Engineer: The target is a DUF5085 family protein from Streptococcus: MDYIVAQGVTNEDIFEARNIIRKRKYFHVSQMREELADFVMAVEKSGGHPAGPLVYSLNNVPQGGYMDIEFFLPLEEDDIEIEGMRFSSYFELTNVIMASVDHDYENLTKEAYARLLWTLEQNHQNQNTPFYHVLTTEGDGRVTVLLGHAY

The starting minibinder has 68 residues: RTAKRWYNFWKGLMKHLFAGSKDRKKAEKFLKKLEKKLEELKKQGVSDEDQIEVGYEMLKKFFKALNQ

In silico complex, binder last:
């Protein structure tokens, strides 16, 4: 049986990264820019050097605009301790589907979520992870929304 | 790590943070100001590490101003 995808959705076997510094925090959506910038600054001030794109996951259905966010940043360093953060030598998501957004992020991110969820439904699958957002640093600022799935 | 690599990482990150935002033009203007400042410091012989420290101070002021 062929795997059915919504327009603009692709699937991959794996998404992985090494030497990930991560921080989970609960805050209002209006603070997202400041919280993300603060996370990156704290990592860099602690001697961390980014080695890949920043990722964040949305771990709740927001109530009143409050979000349970986890930030992830791959580093060049393989052994670093930063107060209030956790280090993971390896991170992976398997059975991944993804959709990219390159403009109108507020509206098109919601569209990306809908297309990913529709794809799961057509293939009789369940969402096993939160939505992850991969922020590419090259070119036009593309955001790739992805999640892991299972039957 | 060079100041240019540091700047390019923050430039990409800022593009994500301000995409579709009413503050996008302010962020673009800030990024041009930051790039120009870092190039001036480079011409003066300022080390990459000191350039980056100036860049952090500029970033902090920019985000603080947006929250006013």
């Amino acid at each position: 049986m062929d795997y059915i995808v919504a327009q603009g959705v692709t699937n991959e076997d794996i998404f992985e990264a090494r030497n990930i510094i991560r921080k989970r925090k609960y805050f209002h959506v209006s603070q997202m820019r400041e919280e993300l910038a603060d996370f990156v600054m704290a990592v860099e001030k602690s001697g961390g050097h980014p080695a890949g794109p920043l990722v964040y996951s949305l771990n709740n259905v927001p109530q009143g605009g409050y979000m349970d966010i986890e930030f992830f940043l791959p580093l060049e360093e393989d052994d670093i301790e930063i107060e209030g953060m956790r280090f993971s030598s390896y991170f992976e998501l398997t059975n991944v589907i993804m959709a990219s957004v390159d403009h109108d992020y507020e509206n098109l991110t919601k569209e990306a979520y809908a297309r990913l969820l529709w794809t799961l439904e057509q293939n009789h699958q369940n969402q096993n992870t939160p939505f992850y957002h991969v922020l590419t640093t090259e070119g036009d600022g593309r955001v790739t929304v992805l999640l892991g799935h299972a039957y | 790590r060079t100041a240019k690599r540091w700047y390019n990482f923050w430039k990409g990150l800022m593009k994500h943070l301000f995409a579709g935002s009413k503050d996008r033009k302010k962020a673009e203007k800030f990024l041009k100001k930051l790039e120009k400042k870092l190039e001036e410091l480079k011409k003066q012989g300022v080390s990459d590490e000191d350039q980056i420290e100036v860049g952090y101070e500029m970033l902090k002021k920019f985000f603080k101003a947006l929250n006013q």

Where do they meet?

Analyst: The binder's first and third helices lie against a target helix bearing R33, L36, A37, V40, M41 and E44, with further contacts around target H49, Y105 and T137. Every structure and binding outcome here is predicted rather than measured. Each mutant is compared with the reference, the best design so far.

Engineer: Binder R1 rests on target H49, and F18 on target R33. Does R1K with F18Y enhance binding?

Analyst: No, predicted binding is about the same. Y18 keeps its contact, K1 only grazes the target, and binder D23 loses its salt bridge to R33. Neither edit is kept.

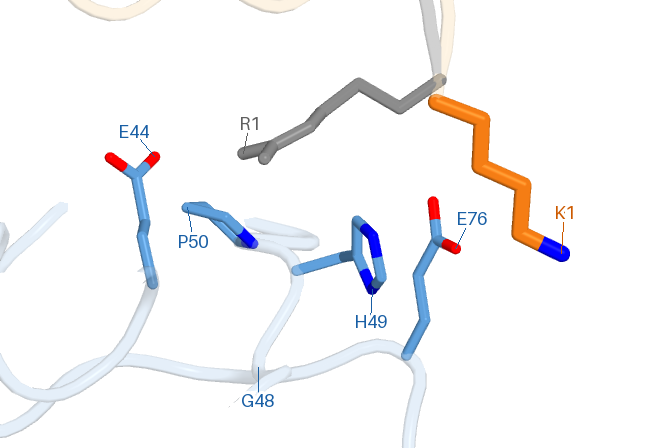
R1K near target H49 and E76, with the old side chain gray, the new one orange and target residues blue. In every panel, a dashed line is a polar contact in that particular model; the text counts only contacts that most of the models share.

Engineer: Binder A19, in a loop, touches target Y105. Should A19V count as a gain of binding?

Analyst: No, it is predicted neutral and is dropped. Valine meets the same ring, apparently gaining nothing from its bulk.

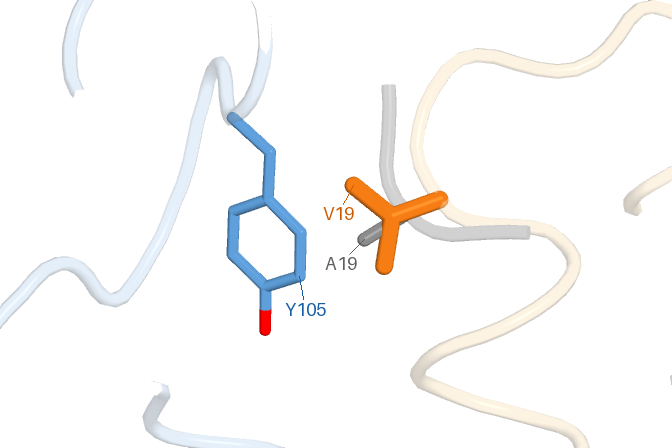
A19V beside target Y105.

Engineer: F9, in the first helix, sits among target V40, P50, L73 and T137. Would F9Y be a stronger or weaker candidate?

Analyst: Stronger, by prediction, and it becomes the reference. The ring still meets P50 and T137, while the added hydroxyl hydrogen bonds to the backbone of target G52, probably explaining the gain.

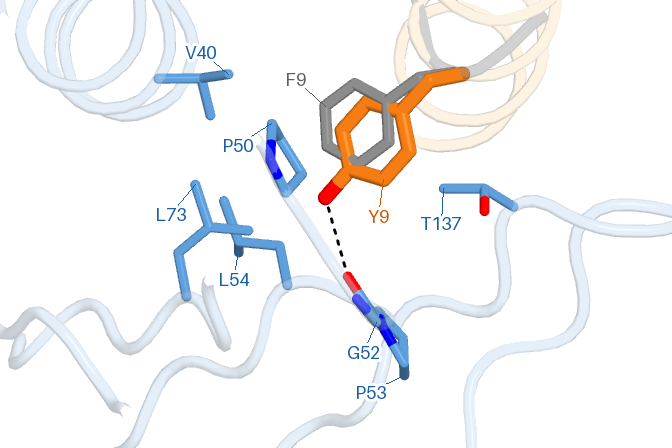
F9Y among target P50, G52, L73 and T137.

Engineer: In that helix, G12 grazes target T137, L13 contacts target L36 and V40, and L17 contacts target R33 and L36. Is the binder improved by G12S, L13A and L17F?

Analyst: It appears not; predicted binding is far worse. No reliable pose emerges, so contacts cannot apportion blame.

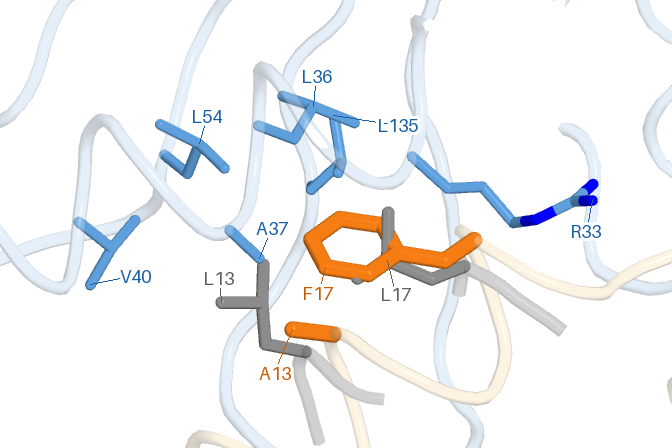
L17F and L13A with target R33, L36 and V40.

Engineer: Binder L17 also bonds to target R33 through its backbone, and third-helix F63 covers target R33, A37 and M41. Does the L17V, F63K mutant hold on more tightly?

Analyst: Seemingly not; its modelled grip loosens greatly. V17 still packs, and K63 pairs with target D38, but binder W10, H16 and N67 lose contacts. A salt bridge may be a poor substitute for covering a nonpolar patch, though neither edit is isolated.

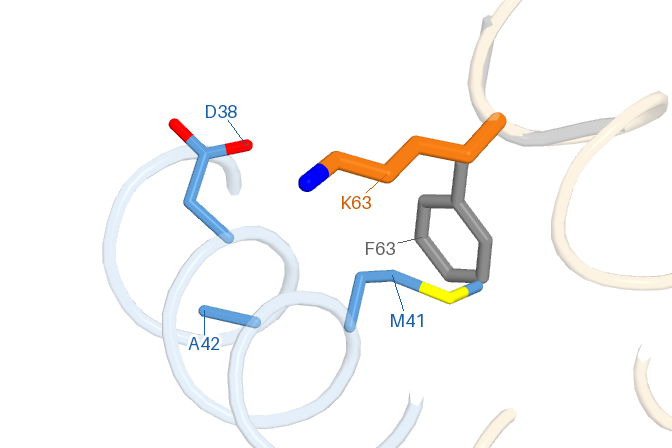
F63K near target D38 and M41, with the old binder laid onto the new pose.

Engineer: Binder W10 lies on target A37, V40 and M41 and hydrogen bonds to E44. Does W10E enhance binding?

Analyst: No, it sharply reduces predicted binding. Glutamate finds no stable contact. It likely leaves the nonpolar patch bare while bringing negative charge near E44.

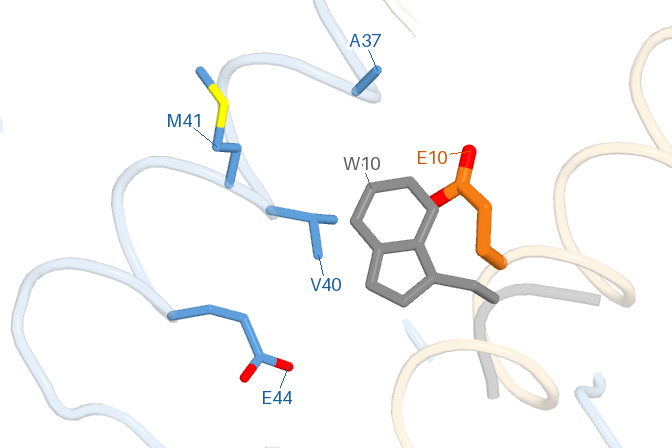
W10E facing target A37, V40, M41 and E44.

Engineer: First-helix K15 brushes target Y105, while third-helix Y56 lies on target M41 and bonds to E44. Should K15P with Y56V count as a gain?

Analyst: Yes, it gains predicted binding, and both edits join F9Y in the reference. P15 skims target D140 and G141, V56 has no lasting contact, and binder L13 leaves target V40. The contacts don't explain this gain.

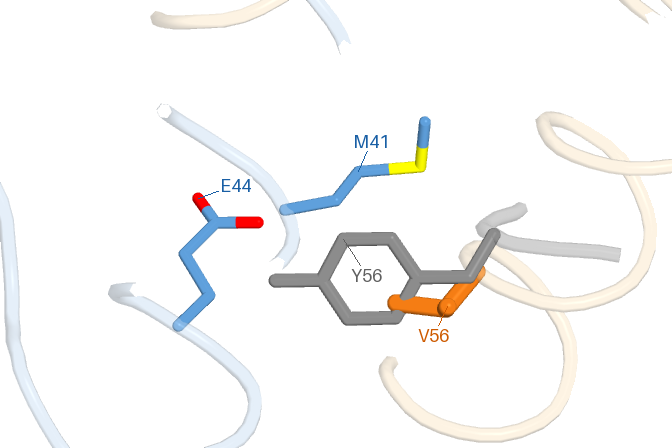
Y56V near target M41 and E44.

Engineer: Binder L13 now rests on target L36, A19 on Y105, and F63 on A37 and M41. Would L13E, A19L and F63L make a stronger or weaker candidate?

Analyst: Much weaker in the prediction, with no dependable pose. Placing a charge against L36 is a plausible cause, but the other edits may contribute.

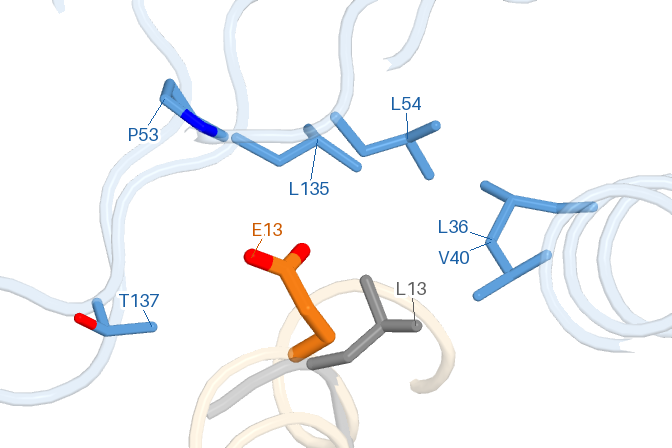
L13E near target L36, V40 and L135.

Engineer: With binder L13 on target L36 and F18 on target R33, is the binder improved by L13A and F18V?

Analyst: It appears not; computed binding worsens greatly. Both smaller side chains hardly reach the target, and binder L17 lets go of R33. Lost packing is the likely cost.

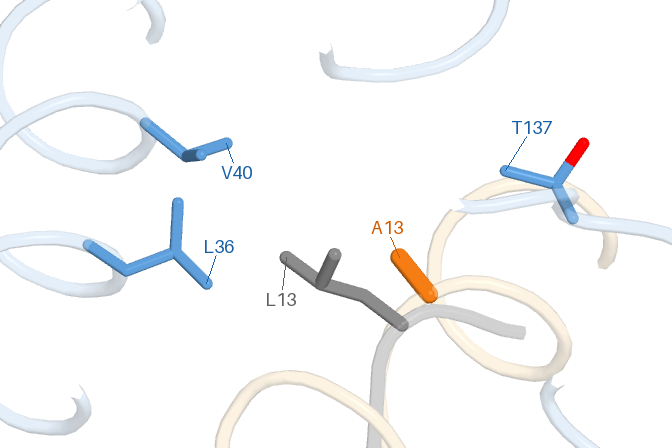
L13A with target L36, V40 and T137.

Engineer: Binder G12 skims target T136 and T137, and L17 sits against target R33 and L36. Does G12I with L17Y grip more tightly?

Analyst: Seemingly not; the predicted grip is far looser, and the pose is uncertain. Either larger side chain might crowd the interface.

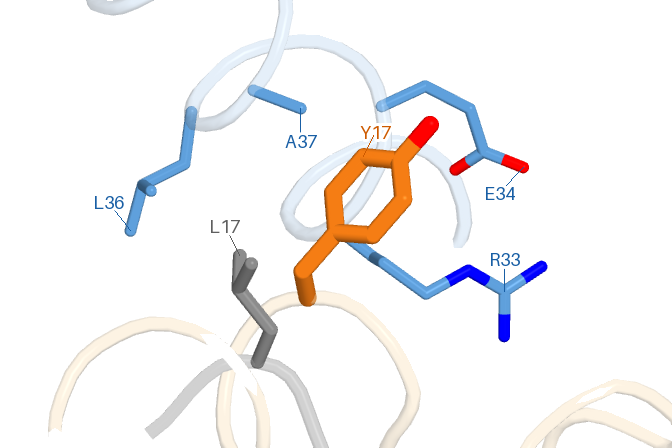
L17Y near target R33, L36 and A37.

Engineer: Binder R1 now hydrogen bonds to target H49, and loop residue D23 grazes target R33. Does R1Q with D23I enhance binding?

Analyst: No, expected binding falls steeply. Q1 makes no steady contact, and I23 remains marginal. Binder W6 loses its bond to target E44 and L13 leaves target L36, suggesting effects that spread along the helix.

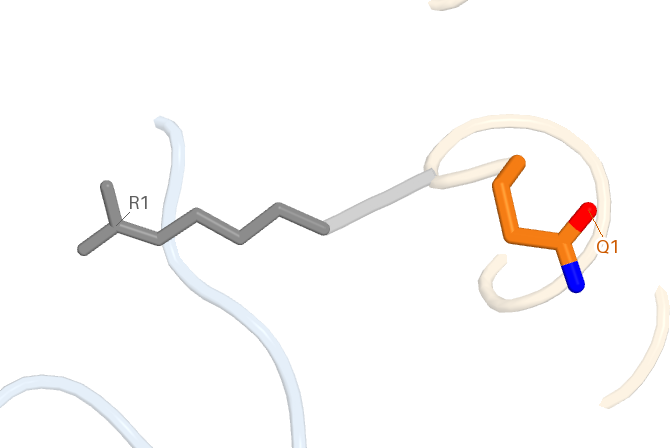
R1Q, with the old binder laid onto the new pose and no target residue close enough to draw.

Engineer: Third-helix L59 just reaches target M41. Should L59Y count as a gain?

Analyst: No, it loses much of its predicted binding. Y59 does settle on M41, but binder L13 shifts from target L36 to T137, and L17 loses its backbone bond. The larger ring may displace the first helix.

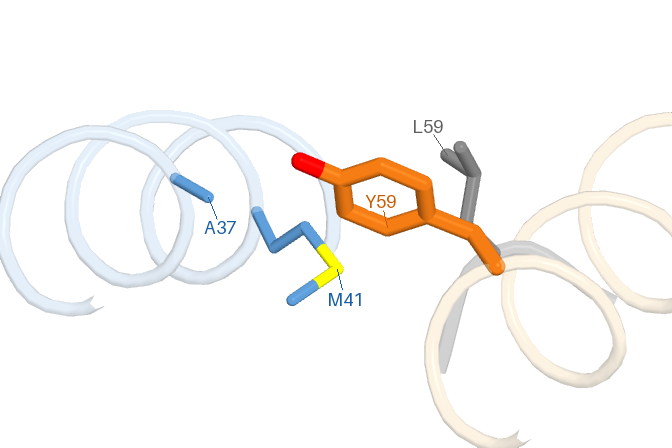
L59Y beside target A37 and M41.

Engineer: Binder R1 meets target H49, L13 meets target L36, and terminal Q68 has no stable partner. Would R1Q, L13V and Q68N be stronger or weaker?

Analyst: Weaker, the prediction suggests. Q1 still rests on H49 and N68 stays free, but V13 scarcely reaches L36. Valine may be too short, though the lost hydrogen bond to H49 could also matter.

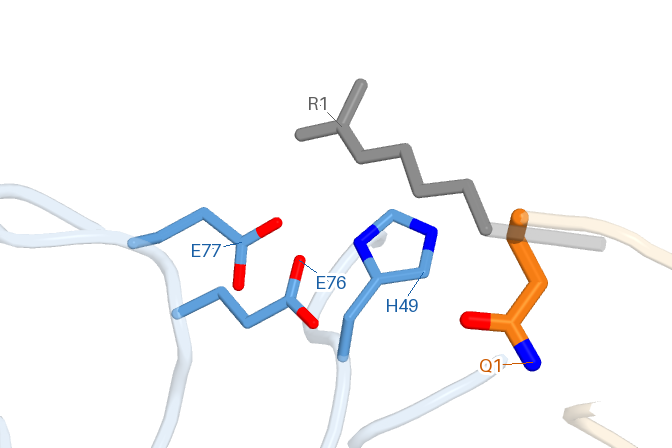
R1Q near target H49, E76 and E77.

Engineer: Binder L17 lies against target R33 and L36, while Q68 is free. Is the binder improved by L17D and Q68M?

Analyst: It appears not; modelled binding is far worse. The pose shifts, D17 meets target Y105, and binder L13 leaves L36. M68 stays free, so losing leucine's nonpolar packing is the likelier cause.

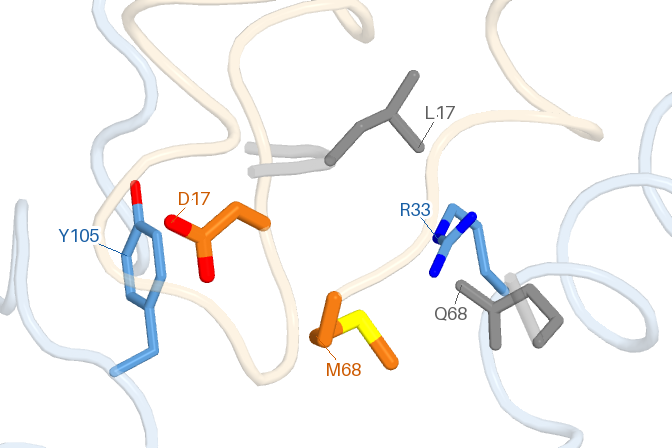
L17D and Q68M with target R33 and Y105, the old binder laid onto the new pose.

Engineer: Does Q68G alone, at that free end, tighten the hold?

Analyst: Seemingly not; the predicted grip stays similar. Glycine finds no partner either, and the reference stands.

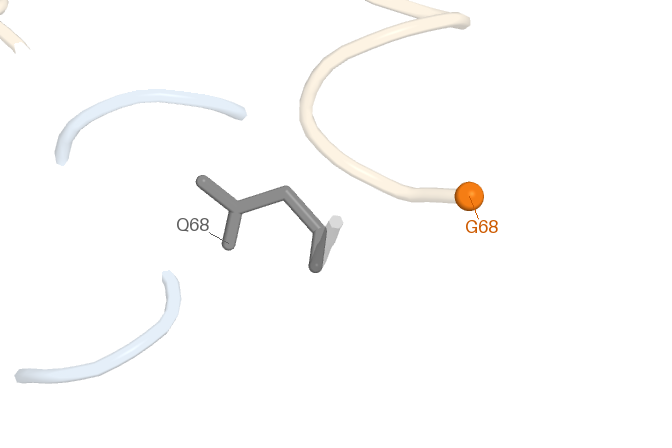
Q68G, with the old binder laid onto the new pose and no target residue within drawing range.

Engineer: Binder R1 bonds to target H49, G12 skims target T136 and T137, and K60 brushes target M41. Do R1N, G12H and K60V enhance binding?

Analyst: No, they greatly reduce predicted binding. H12 bonds to T137's backbone and lies along its loop, but N1 disengages, V60 makes only glancing contact, and binder L17 loses its backbone bond. The new contacts apparently fail to offset the disruption.

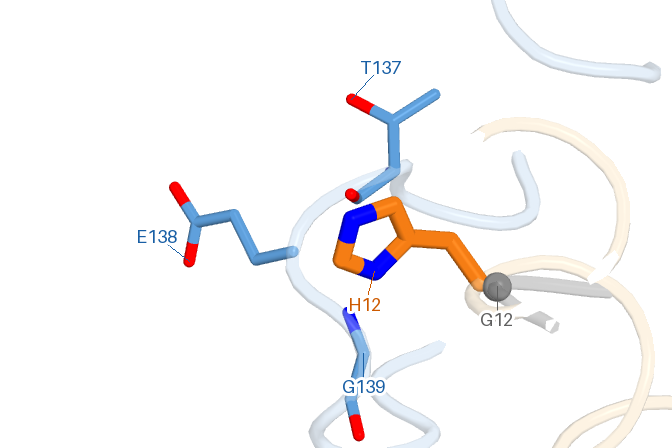
G12H beside target T137, E138 and G139.

Engineer: Binder T2 has no steady partner, W6 hydrogen bonds to target E44, and L66 grazes target R33. Should T2R, W6F and L66V count as a gain?

Analyst: Yes, a large predicted gain, making this the reference. R2 rests on target H49 and forms a salt bridge with E76, F6 lies against E44, and V66 stays peripheral. The new charge pair may help, though no edit is isolated. Binder L17's backbone bond disappears here too, so it seems dispensable.

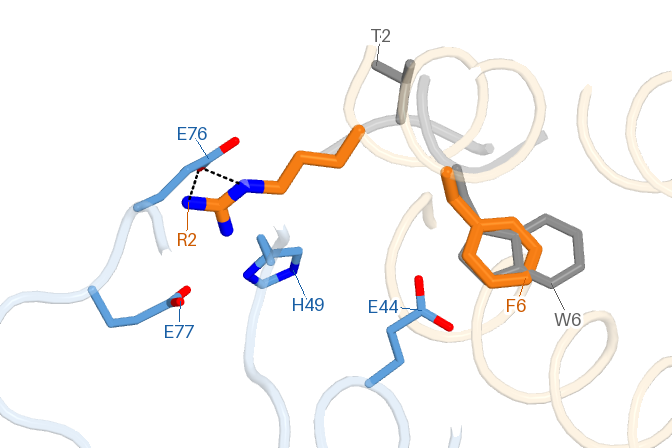
T2R and W6F with target E44, H49 and E76.

Engineer: Third-helix V66 only brushes target R33. Would V66I be stronger or weaker?

Analyst: Neither; it is predicted to be about equivalent and is not kept. Isoleucine brushes R33 just as lightly.

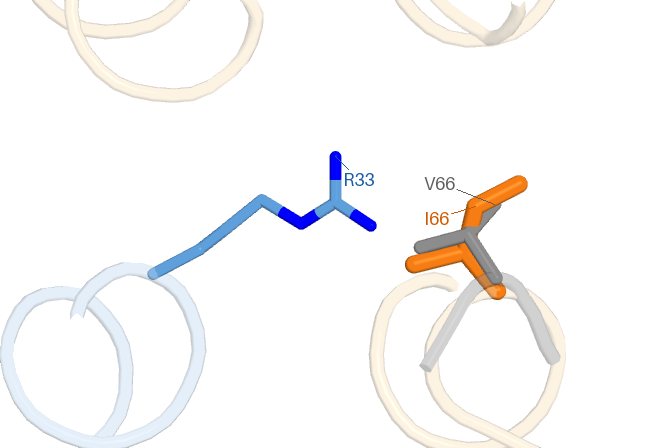
V66I near target R33.

Engineer: Which design is best overall?

Analyst: The one carrying T2R, W6F, F9Y, K15P, Y56V and L66V, predicted to bind far better than the start, with a confidently modelled interface: RRAKRFYNYWKGLMPHLFAGSKDRKKAEKFLKKLEKKLEELKKQGVSDEDQIEVGVEMLKKFFKAVNQ

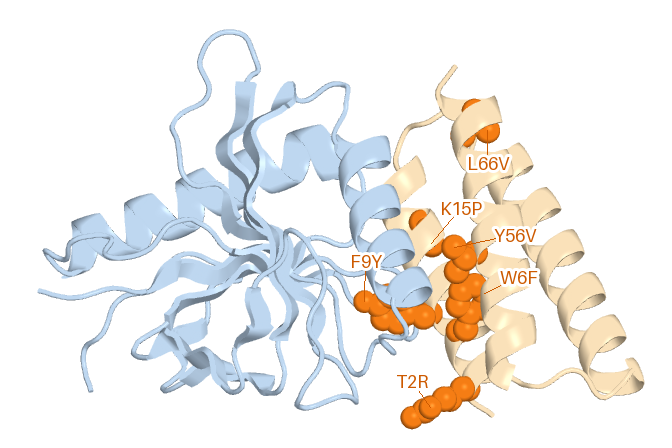
The final complex, with the target pale blue, the binder pale orange and side chains that differ from the start as orange spheres.

Engineer: What does this target want from a binder?

Analyst: The predictions favor a nonpolar center: binder W10 and F63 over target A37 and M41, and leucines at 13 and 17 against target L36. Around it, they favor tyrosine at 9, bonding to the target backbone at G52 and L54. The best design also has H16 bonding to target T136, arginines at 2 and 5 pairing with target E76, and F6 against target E44, though their separate contributions are unknown.

They disfavor glutamate at binder position 10 and tyrosine at 59. Shrinking or charging 13 or 17, replacing F63 and enlarging G12 also look best avoided, although that evidence comes from combined edits. Modest changes at 19, 66 and 68 make little predicted difference.